Designing an antibody Fv against a bacterial 2Fe-2S ferredoxin-type protein

The surface this antibody covers consists of a short, glutamate-rich helix, the loop that follows it, and a neighbouring patch of beta strand. It belongs to a bacterial 2Fe-2S ferredoxin-type domain-containing protein.

Target sequence: MVAMTFVQASGDRKTVQGLEGESVMQVARRHGLPGIVADCGGELSCATCHVMVDEQWLATMPVLSPDEEEMLECTAETPSASSRLACQLRLTPAHDGLVVHVPRSQK

Starting Fv: VH: EVQLVQSGAEVKKPGESLKISCKGSGYTFTSYKMGWVRQMPGKGLEWMGIIHPSSSNTRYSPSFQGQVTISADKSITTAYLQWSSLKASDTAMYYCARIRVVRFDLYWGQGTLVTVSS VL: DIVMTQTPLSSPVTLGQPASISCRSSQSLGAGYYLGPLSWLQQRPGQPPRLLIYDRSKRASGVPDRFSGSGAGTDFTLKISRVEAEDVGVYYCMQNRSYPFTFGGGTKVEIK

Backbone model:
């Protein structure tokens, strides 16, 4: 329903289909994509689903909550202004074509 | 208002231990990382390492790994930098720096001058 | 580690004239998905450093608009449109793309 692309640290790109309402983390896990661990299963109590949202897509992302922001400061790779937790990004029809970048490590 | 207040200047001899402190106030201590930055006399700035106070997760720059210990006590909102055995080459100004990178902010303490001479 | 190289080492400037400081990184800071994770700091004589510019071009709170940052990839510039006496000091770039964060070697701005 919603196509999205994961770009690995190597530069490898993989485009997969996600469902409306599915999180980016759930899409990655369902498709067996490397580099998103999600130890807490999306409960916002770990920082192991860190992704960087491609610049063109940043404005479409939900408002960054204080809890997510605090958790992002704990990620294994340094976060940036483009960093989000994949469990917090729910797909809508407006996200068709979404691109996210996967960091080299989550731990 | 945000403040980072560092412990006072130190004069030490080689081989002595030292622990210097940085007390944060006016903000939520556990919401930011705390780092230590060295400035040798007449030289530039070097990150030594960074600690996240809520988890105690600490990352050292490679040249400082094993040379110093960075720690924090969140109950008194204080970060520490310590040496088990000082060298004359440790003579420098040491700054604590409160850093957050998602919504970037970087705030500096006043510095602690450490002088190590025989 | 990402190496940051600043030029010039010293920038003597007449009051009211512009100054321009260059910073080059050994790796691209912004390629692929990026806001540029580059900052500029000012250190006045006898004082701790102070944040001027972050995310390549955003001014920190309280920083005058005569300071501006620009650049992309590996090449970044801090400009002071009209140098004032209070601008004397050493300016550093810093990258926060990857640990360890690293600084440029500094550029001393002074009034001639």
């Amino acid at each position: 329903m919603v196509a999205m692309t994961f770009v690995q640290a190597s530069g490898d790109r993989k485009t997969v289909q996600g469902l409306e309402g599915e999180s980016v983390m759930q899409v990655a896990r369902r498709h067996g994509l490397p580099g998103i661990v999600a130890d807490c299963g999306g409960e916002l109590s770990c920082a192991t689903c860190h992704v960087m949202v491609d610049e063109q897509w940043l404005a479409t992302m939900p408002v960054l909550s204080p809890d997510e922001e605090e958790m992002l400061e704990c990620t294994a790779e340094t976060p940036s202004a483009s960093s989000r937790l994949a469990c917090q990004l729910r797909l809508t029809p407006a996200h068709d074509g979404l691109v996210v970048h996967v960091p080299r490590s989550q731990k | 208002e945000v403040q980072l207040v560092q412990s006072g200047a130190e004069v030490k001899k080689p081989g002595e231990s030292l622990k210097i402190s940085c007390k944060g106030s006016g903000y939520t201590f556990t919401s930011y990382k705390m780092g230590w930055v060295r400035q040798m006399p007449g030289k530039g700035l070097e990150w030594m390492g960074i600690i996240h106070p809520s988890s105690s997760n600490t990352r050292y720059s490679p040249s400082f790994q094993g040379q110093v210990t960075i720690s924090a006590d969140k109950s008194i909102t204080t970060a520490y930098l310590q040496w088990s055995s000082l060298k004359a080459s440790d003579t420098a100004m040491y700054y604590c720096a409160r850093i957050r990178v998602v919504r970037f902010d970087l705030y500096w303490g006043q510095g602690t001058l450490v002088t190590v001479s025989s | 580690d990402i190496v940051m190289t600043q030029t010039p080492l010293s920038s003597p400037v007449t009051l009211g004239q512009p100054a321009s400081i260059s910073c080059r990184s050994s790796q691209s800071l912004g390629a692929g998905y990026y806001l540029g994770p580059l900052s500029w700091l000012q250190q006045r004589p006898g004082q701790p450093p102070r944040l001027l510019i972050y995310d390549r071009s955003k001014r920190a709170s309280g920083v005058p608009d005569r300071f501006s940052g620009s650049g992309a990839g590996t090449d970044f510039t801090l400009k002071i449109s009209r140098v004032e006496a209070e601008d004397v000091g050493v300016y550093y770039c810093m990258q926060n793309r990857s640990y360890p964060f690293t600084f440029g070697g500094g550029t001393k701005v002074e009034i001639k």

All structures and binding outcomes here are computed, not measured. Residues are numbered sequentially along each chain, without an antibody numbering scheme.

In the starting model, the heavy chain sits over the helix at target E69 and E73. The light chain reaches the loop at target T78 and the strands at target M52 and H101. Each mutant is built on the best design so far and compared with it.

1. The heavy-chain R103Y mutant, set against the starting design, is predicted to be a far weaker binder. The CDR-H3 arginine lies against target E69 and forms a salt bridge with it. Tyrosine keeps the bulk but has no charge to offer the carboxylate, which is a plausible cause. The mutant cannot be placed reliably on the target, so its own contacts are unknown. The arginine stays.

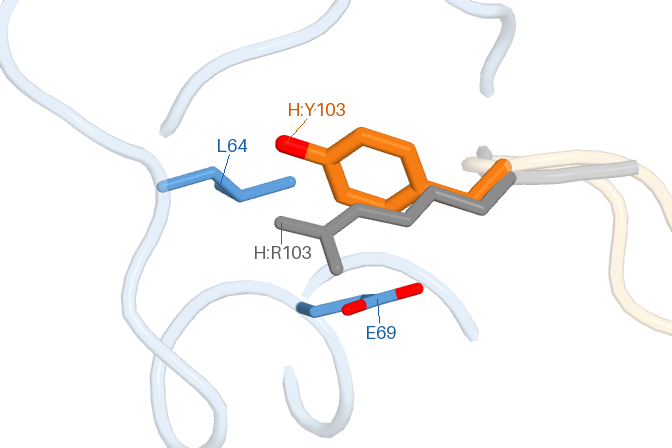
Heavy-chain R103Y is laid onto the earlier design's pose, with the old side chain in gray, the new one in orange, and target L64 and E69 in blue. In every panel, a dashed line is a polar contact in that particular model; the text counts only contacts that most of the models share.

2. Following heavy-chain V101L and V102G, predicted binding is sharply reduced. Both CDR-H3 valines hydrogen-bond to target E73 through their backbones and touch target P79, and heavy-chain V102 also rests against target E69 and L72. The mutant gives no trustworthy pose. Glycine may give up that packing and loosen the loop, but the larger leucine could contribute too. Neither is kept.

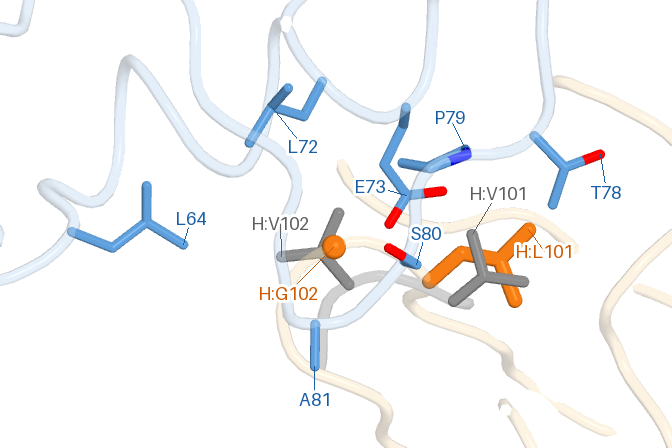
Heavy-chain V101L and V102G are shown with target residues including L72, E73 and P79.

3. If heavy-chain K33Y and light-chain R97H are made, binding is expected to be much poorer. The CDR-H1 lysine holds target E73 by a salt bridge and a hydrogen bond to its backbone, whereas the CDR-L3 arginine only grazes target T78. Losing the lysine looks the likelier cause, although the substitutions come together and the new complex is too uncertain to read. The starting design stands.

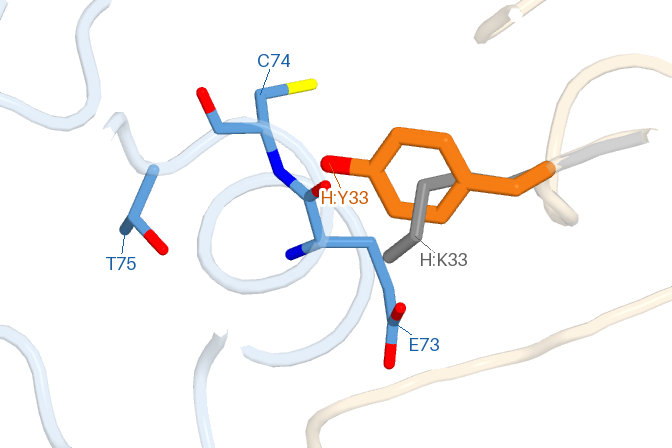
Heavy-chain K33Y is overlaid on the earlier pose beside target E73, C74 and T75.

4. Heavy-chain V101Q improves predicted affinity for the target. Glutamine keeps the valine's backbone hydrogen bond to target E73 and its contact with target P79, so the differences lie elsewhere. Heavy-chain K33 now packs against target E73, and the backbone of light-chain R97 bonds to target T78, while light-chain Y99 loses contact with that threonine. A longer, polar side chain may let the surrounding loops settle better, though its own contacts do not explain the gain. V101Q is carried forward.

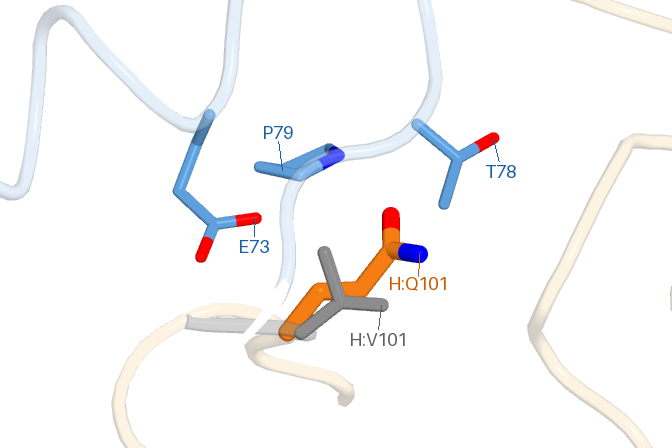
Heavy-chain V101Q is shown with target E73, T78 and P79.

5. The mutant with heavy-chain T30F and K33S is modelled as a weaker binder than the best design so far. Heavy-chain position 30 only brushes target E70, whether it holds threonine or phenylalanine. The serine keeps none of the lysine's interactions with target E73, and heavy-chain R103 loses a hydrogen bond to the backbone of target L64. A short, neutral side chain probably cannot do the lysine's job, and both substitutions are dropped.

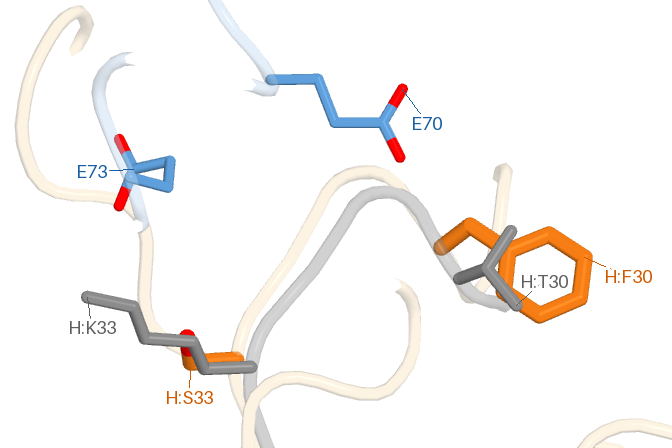
Heavy-chain T30F and K33S appear with target E70 and E73.

6. Following heavy-chain S55N and light-chain Y33G, predicted binding is enhanced. The CDR-L1 tyrosine lies against target M52 and H101, whereas glycine makes a backbone-to-backbone hydrogen bond with target E55. Nearby, the backbones of light-chain G32 and L35 gain bonds to target H101 and S82, respectively, and heavy-chain Q101 gains one to the backbone of target P79. Removing the ring seems to let CDR-L1 lie closer to the surface. The new CDR-H2 asparagine only skims target C74, but its share cannot be separated. Both substitutions are kept.

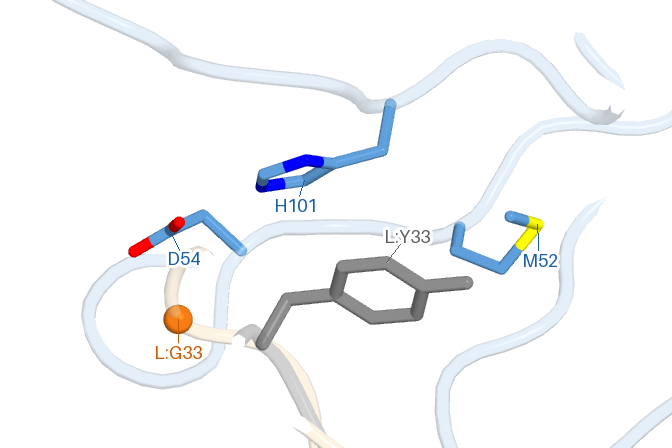
Light-chain Y33G is shown with target M52, D54 and H101.

7. With heavy-chain K33N and light-chain L35H, binding is expected to be poorer. Asparagine still hydrogen-bonds to target E73 but cannot form the salt bridge. In CDR-L1, leucine packs against target E55 and bonds through its backbone to target S82, while histidine keeps only a faint contact with that glutamate. Light-chain G33 also loses its bond to target E55. New contacts, including light-chain Y34 against target S80 and A81, apparently do not compensate, and the pair is discarded.

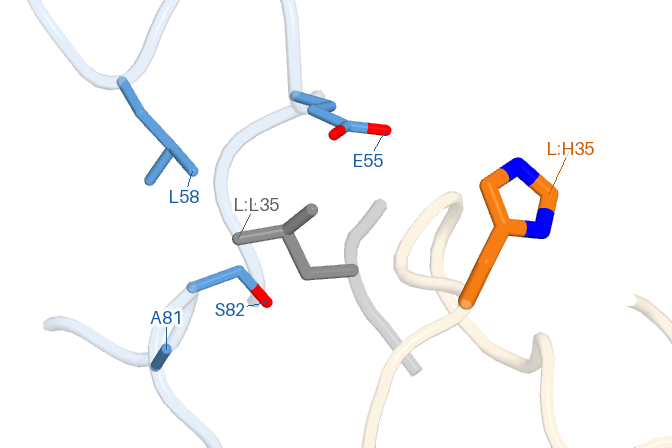
Light-chain L35H is shown among target E55, L58, A81 and S82.

8. Heavy-chain R59P with light-chain Y34W leaves predicted affinity about where it is. Proline removes the CDR-H2 arginine's hydrogen bond to the backbone of target A76, and heavy-chain H52 comes away from target E73. In CDR-L1, tryptophan keeps the tyrosine's contacts with target M52 and H101 and adds target S82. The effects may cancel, or both may be small. The best design so far is unchanged.

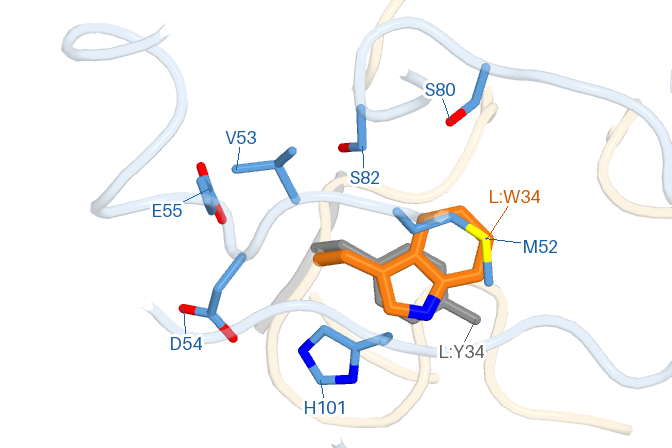
Light-chain Y34W appears with target residues including M52, S82 and H101.

9. The light-chain R56E and F101G mutant is computed to be a far weaker binder than the best design so far. The CDR-L2 arginine forms a salt bridge with target E55, while glutamate makes no lasting contact and may be repelled by the like charge. Glycine removes the CDR-L3 phenylalanine's slight contact with target T78, and losing a large ring could also disturb the loop's support. Either could matter, and neither is retained.

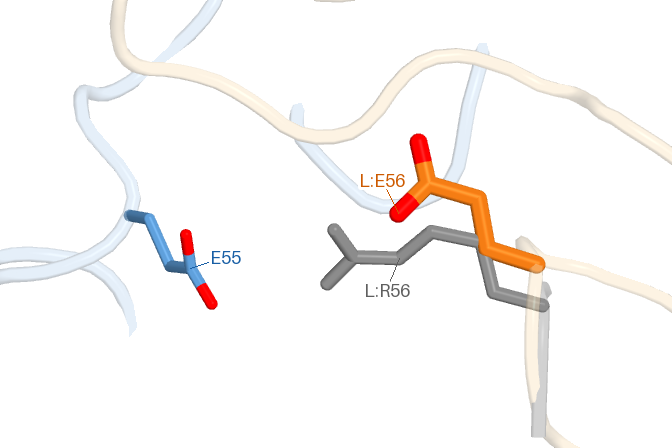
Light-chain R56E is shown with target E55.

10. Following light-chain R56Y and Y99F, predicted binding is greatly reduced. Tyrosine cannot replace the arginine's salt bridge to target E55, and phenylalanine removes the hydroxyl from a CDR-L3 ring that rests on target T78. No dependable pose emerges. Together with the previous mutant, this suggests that positive charge matters at light-chain position 56, though neither tests it alone. Both original residues stay.

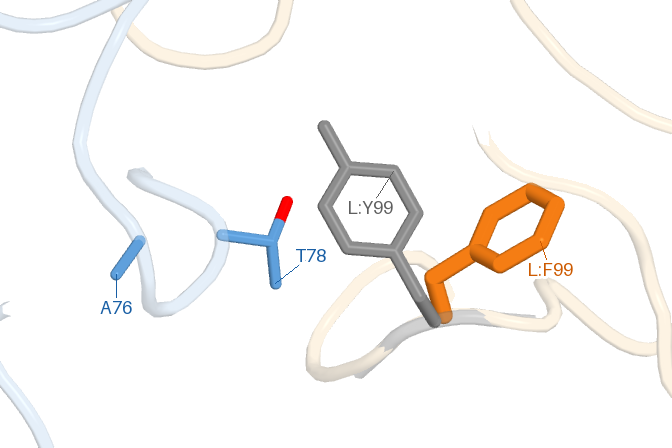
Light-chain Y99F is superimposed on the earlier pose near target A76 and T78.

11. If light-chain G32Q and G33K are made, binding is expected to be poorer. Lysine preserves the backbone bond with target E55, but glutamine loses the glycine's bond to target H101. Light-chain P37 also leaves target S80, and heavy-chain Q101 loses its hydrogen bond to target P79. The glycines may permit a loop shape that larger residues adopt less readily, and they remain in place.

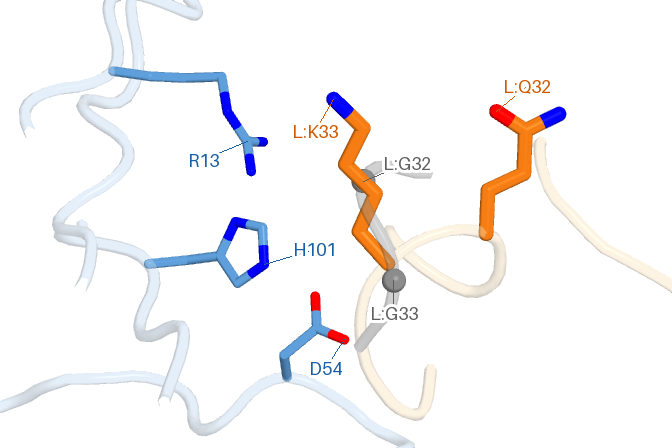
Light-chain G32Q and G33K are shown with target R13, D54 and H101.

12. Heavy-chain S54R with light-chain S98Y improves predicted affinity. The CDR-H2 serine has no stable target contact, whereas arginine reaches target E70 and forms a salt bridge, pairing another acid on the helix. The CDR-L3 tyrosine brushes target E77 as well as T78, which the serine already grazes. Heavy-chain Q101 gives up its hydrogen bond to target P79. The new charge pair is the most visible explanation, but the tyrosine may help too. Both are carried forward.

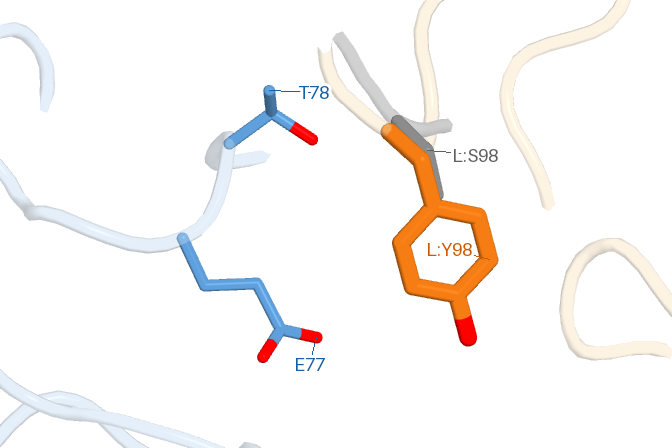
Light-chain S98Y is shown beside target E77 and T78.

13. The mutant with heavy-chain Q101V and light-chain Y98S, both returns to starting residues, is predicted to bind far more weakly than the best design so far. Locally little changes: valine keeps the contacts with target E73 and P79, and serine still grazes target T78. Elsewhere, light-chain R97 loses a salt bridge with target E77, light-chain N96 a backbone bond to target T78, and light-chain Y34 its contact with target H101. The glutamine and tyrosine may therefore help by positioning other residues, and both stay.

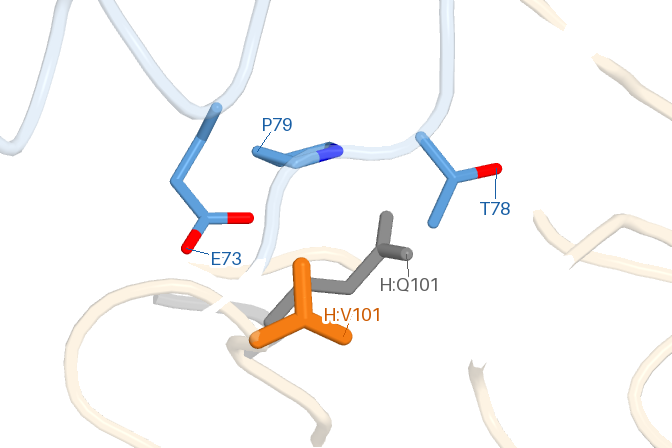
Heavy-chain Q101V appears with target E73, T78 and P79.

14. Following heavy-chain K33A, modelled binding falls steeply. Alanine loses all of the lysine's interactions with target E73, although heavy-chain H52 picks up a bond to that residue's backbone. Further away, heavy-chain V102 leaves target E69 and light-chain R56 loses its salt bridge with target E55. This single substitution isolates the lysine's importance and suggests that it helps seat the whole Fv. The lysine is retained.

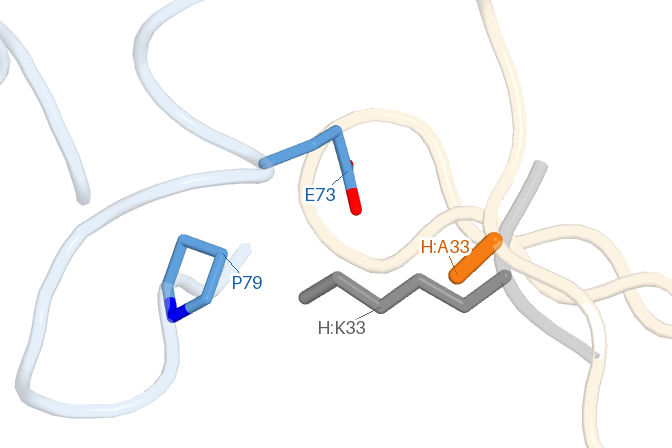
Heavy-chain K33A is shown with target E73 and P79.

15. With heavy-chain K33W and light-chain G33K, binding is expected to be much poorer. Tryptophan hydrogen-bonds to both the backbone and side chain of target E73, but forms no salt bridge. The light-chain lysine keeps the backbone bond with target E55 and adds contact with target H101, while light-chain N96 and R97 lose their bonds to target T78. As with asparagine, hydrogen bonding alone seems a poor replacement for charge at heavy-chain position 33, though the second substitution clouds that reading. Neither is kept.

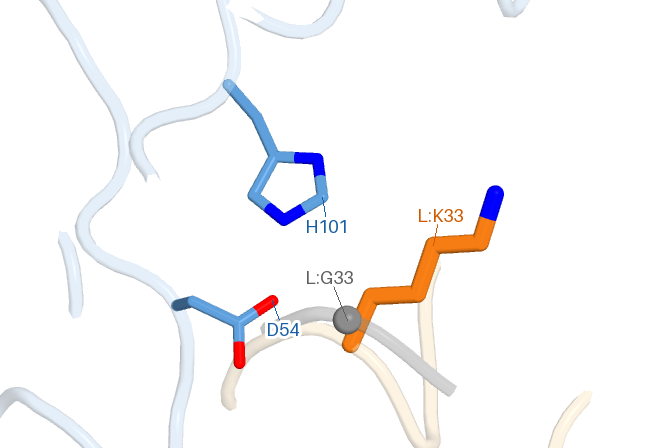
Light-chain G33K is shown near target D54 and H101.

The best design overall is mutant 12, which carries heavy-chain S54R, S55N and V101Q with light-chain Y33G and S98Y. It is predicted to bind far better than the starting Fv, and its interface is modelled with confidence.

Final Fv: VH: EVQLVQSGAEVKKPGESLKISCKGSGYTFTSYKMGWVRQMPGKGLEWMGIIHPRNSNTRYSPSFQGQVTISADKSITTAYLQWSSLKASDTAMYYCARIRQVRFDLYWGQGTLVTVSS VL: DIVMTQTPLSSPVTLGQPASISCRSSQSLGAGGYLGPLSWLQQRPGQPPRLLIYDRSKRASGVPDRFSGSGAGTDFTLKISRVEAEDVGVYYCMQNRYYPFTFGGGTKVEIK

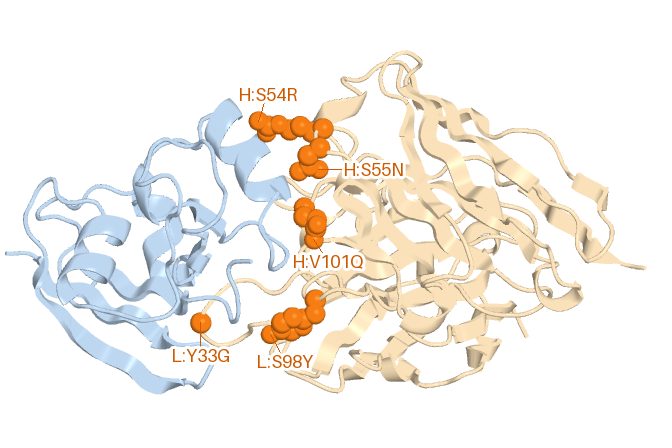
The whole final complex is shown with the target in pale blue, the binder in pale orange, and side chains that differ from the start as orange spheres.

For this target, the predictions favor long, positively charged side chains placed opposite its glutamates. The best evidence comes from single substitutions at heavy-chain K33, facing target E73, and heavy-chain R103, facing target E69. Heavy-chain R54 with target E70 and light-chain R56 with target E55 have support only from double mutants. Heavy-chain R100 and light-chain R97 add modelled salt bridges to target E69 and E77, respectively.

Around those charges, the models favor closely fitting loops. In the heavy chain, that means Q101 and V102 packing against target P79 while their backbones bond to target E73. In the light chain, it means glycines at positions 32 and 33, leucine at 35, and an aromatic ring at 34 over target M52 and H101, with CDR-L3 holding target T78 through backbone bonds and aromatic packing.

The predictions argue against neutral residues at heavy-chain positions 33 and 103, even ones that can hydrogen-bond. More tentatively, they argue against removing the positive charge at light-chain position 56, stripping the side chain from heavy-chain V102, or putting bulky residues in place of light-chain G32 and G33.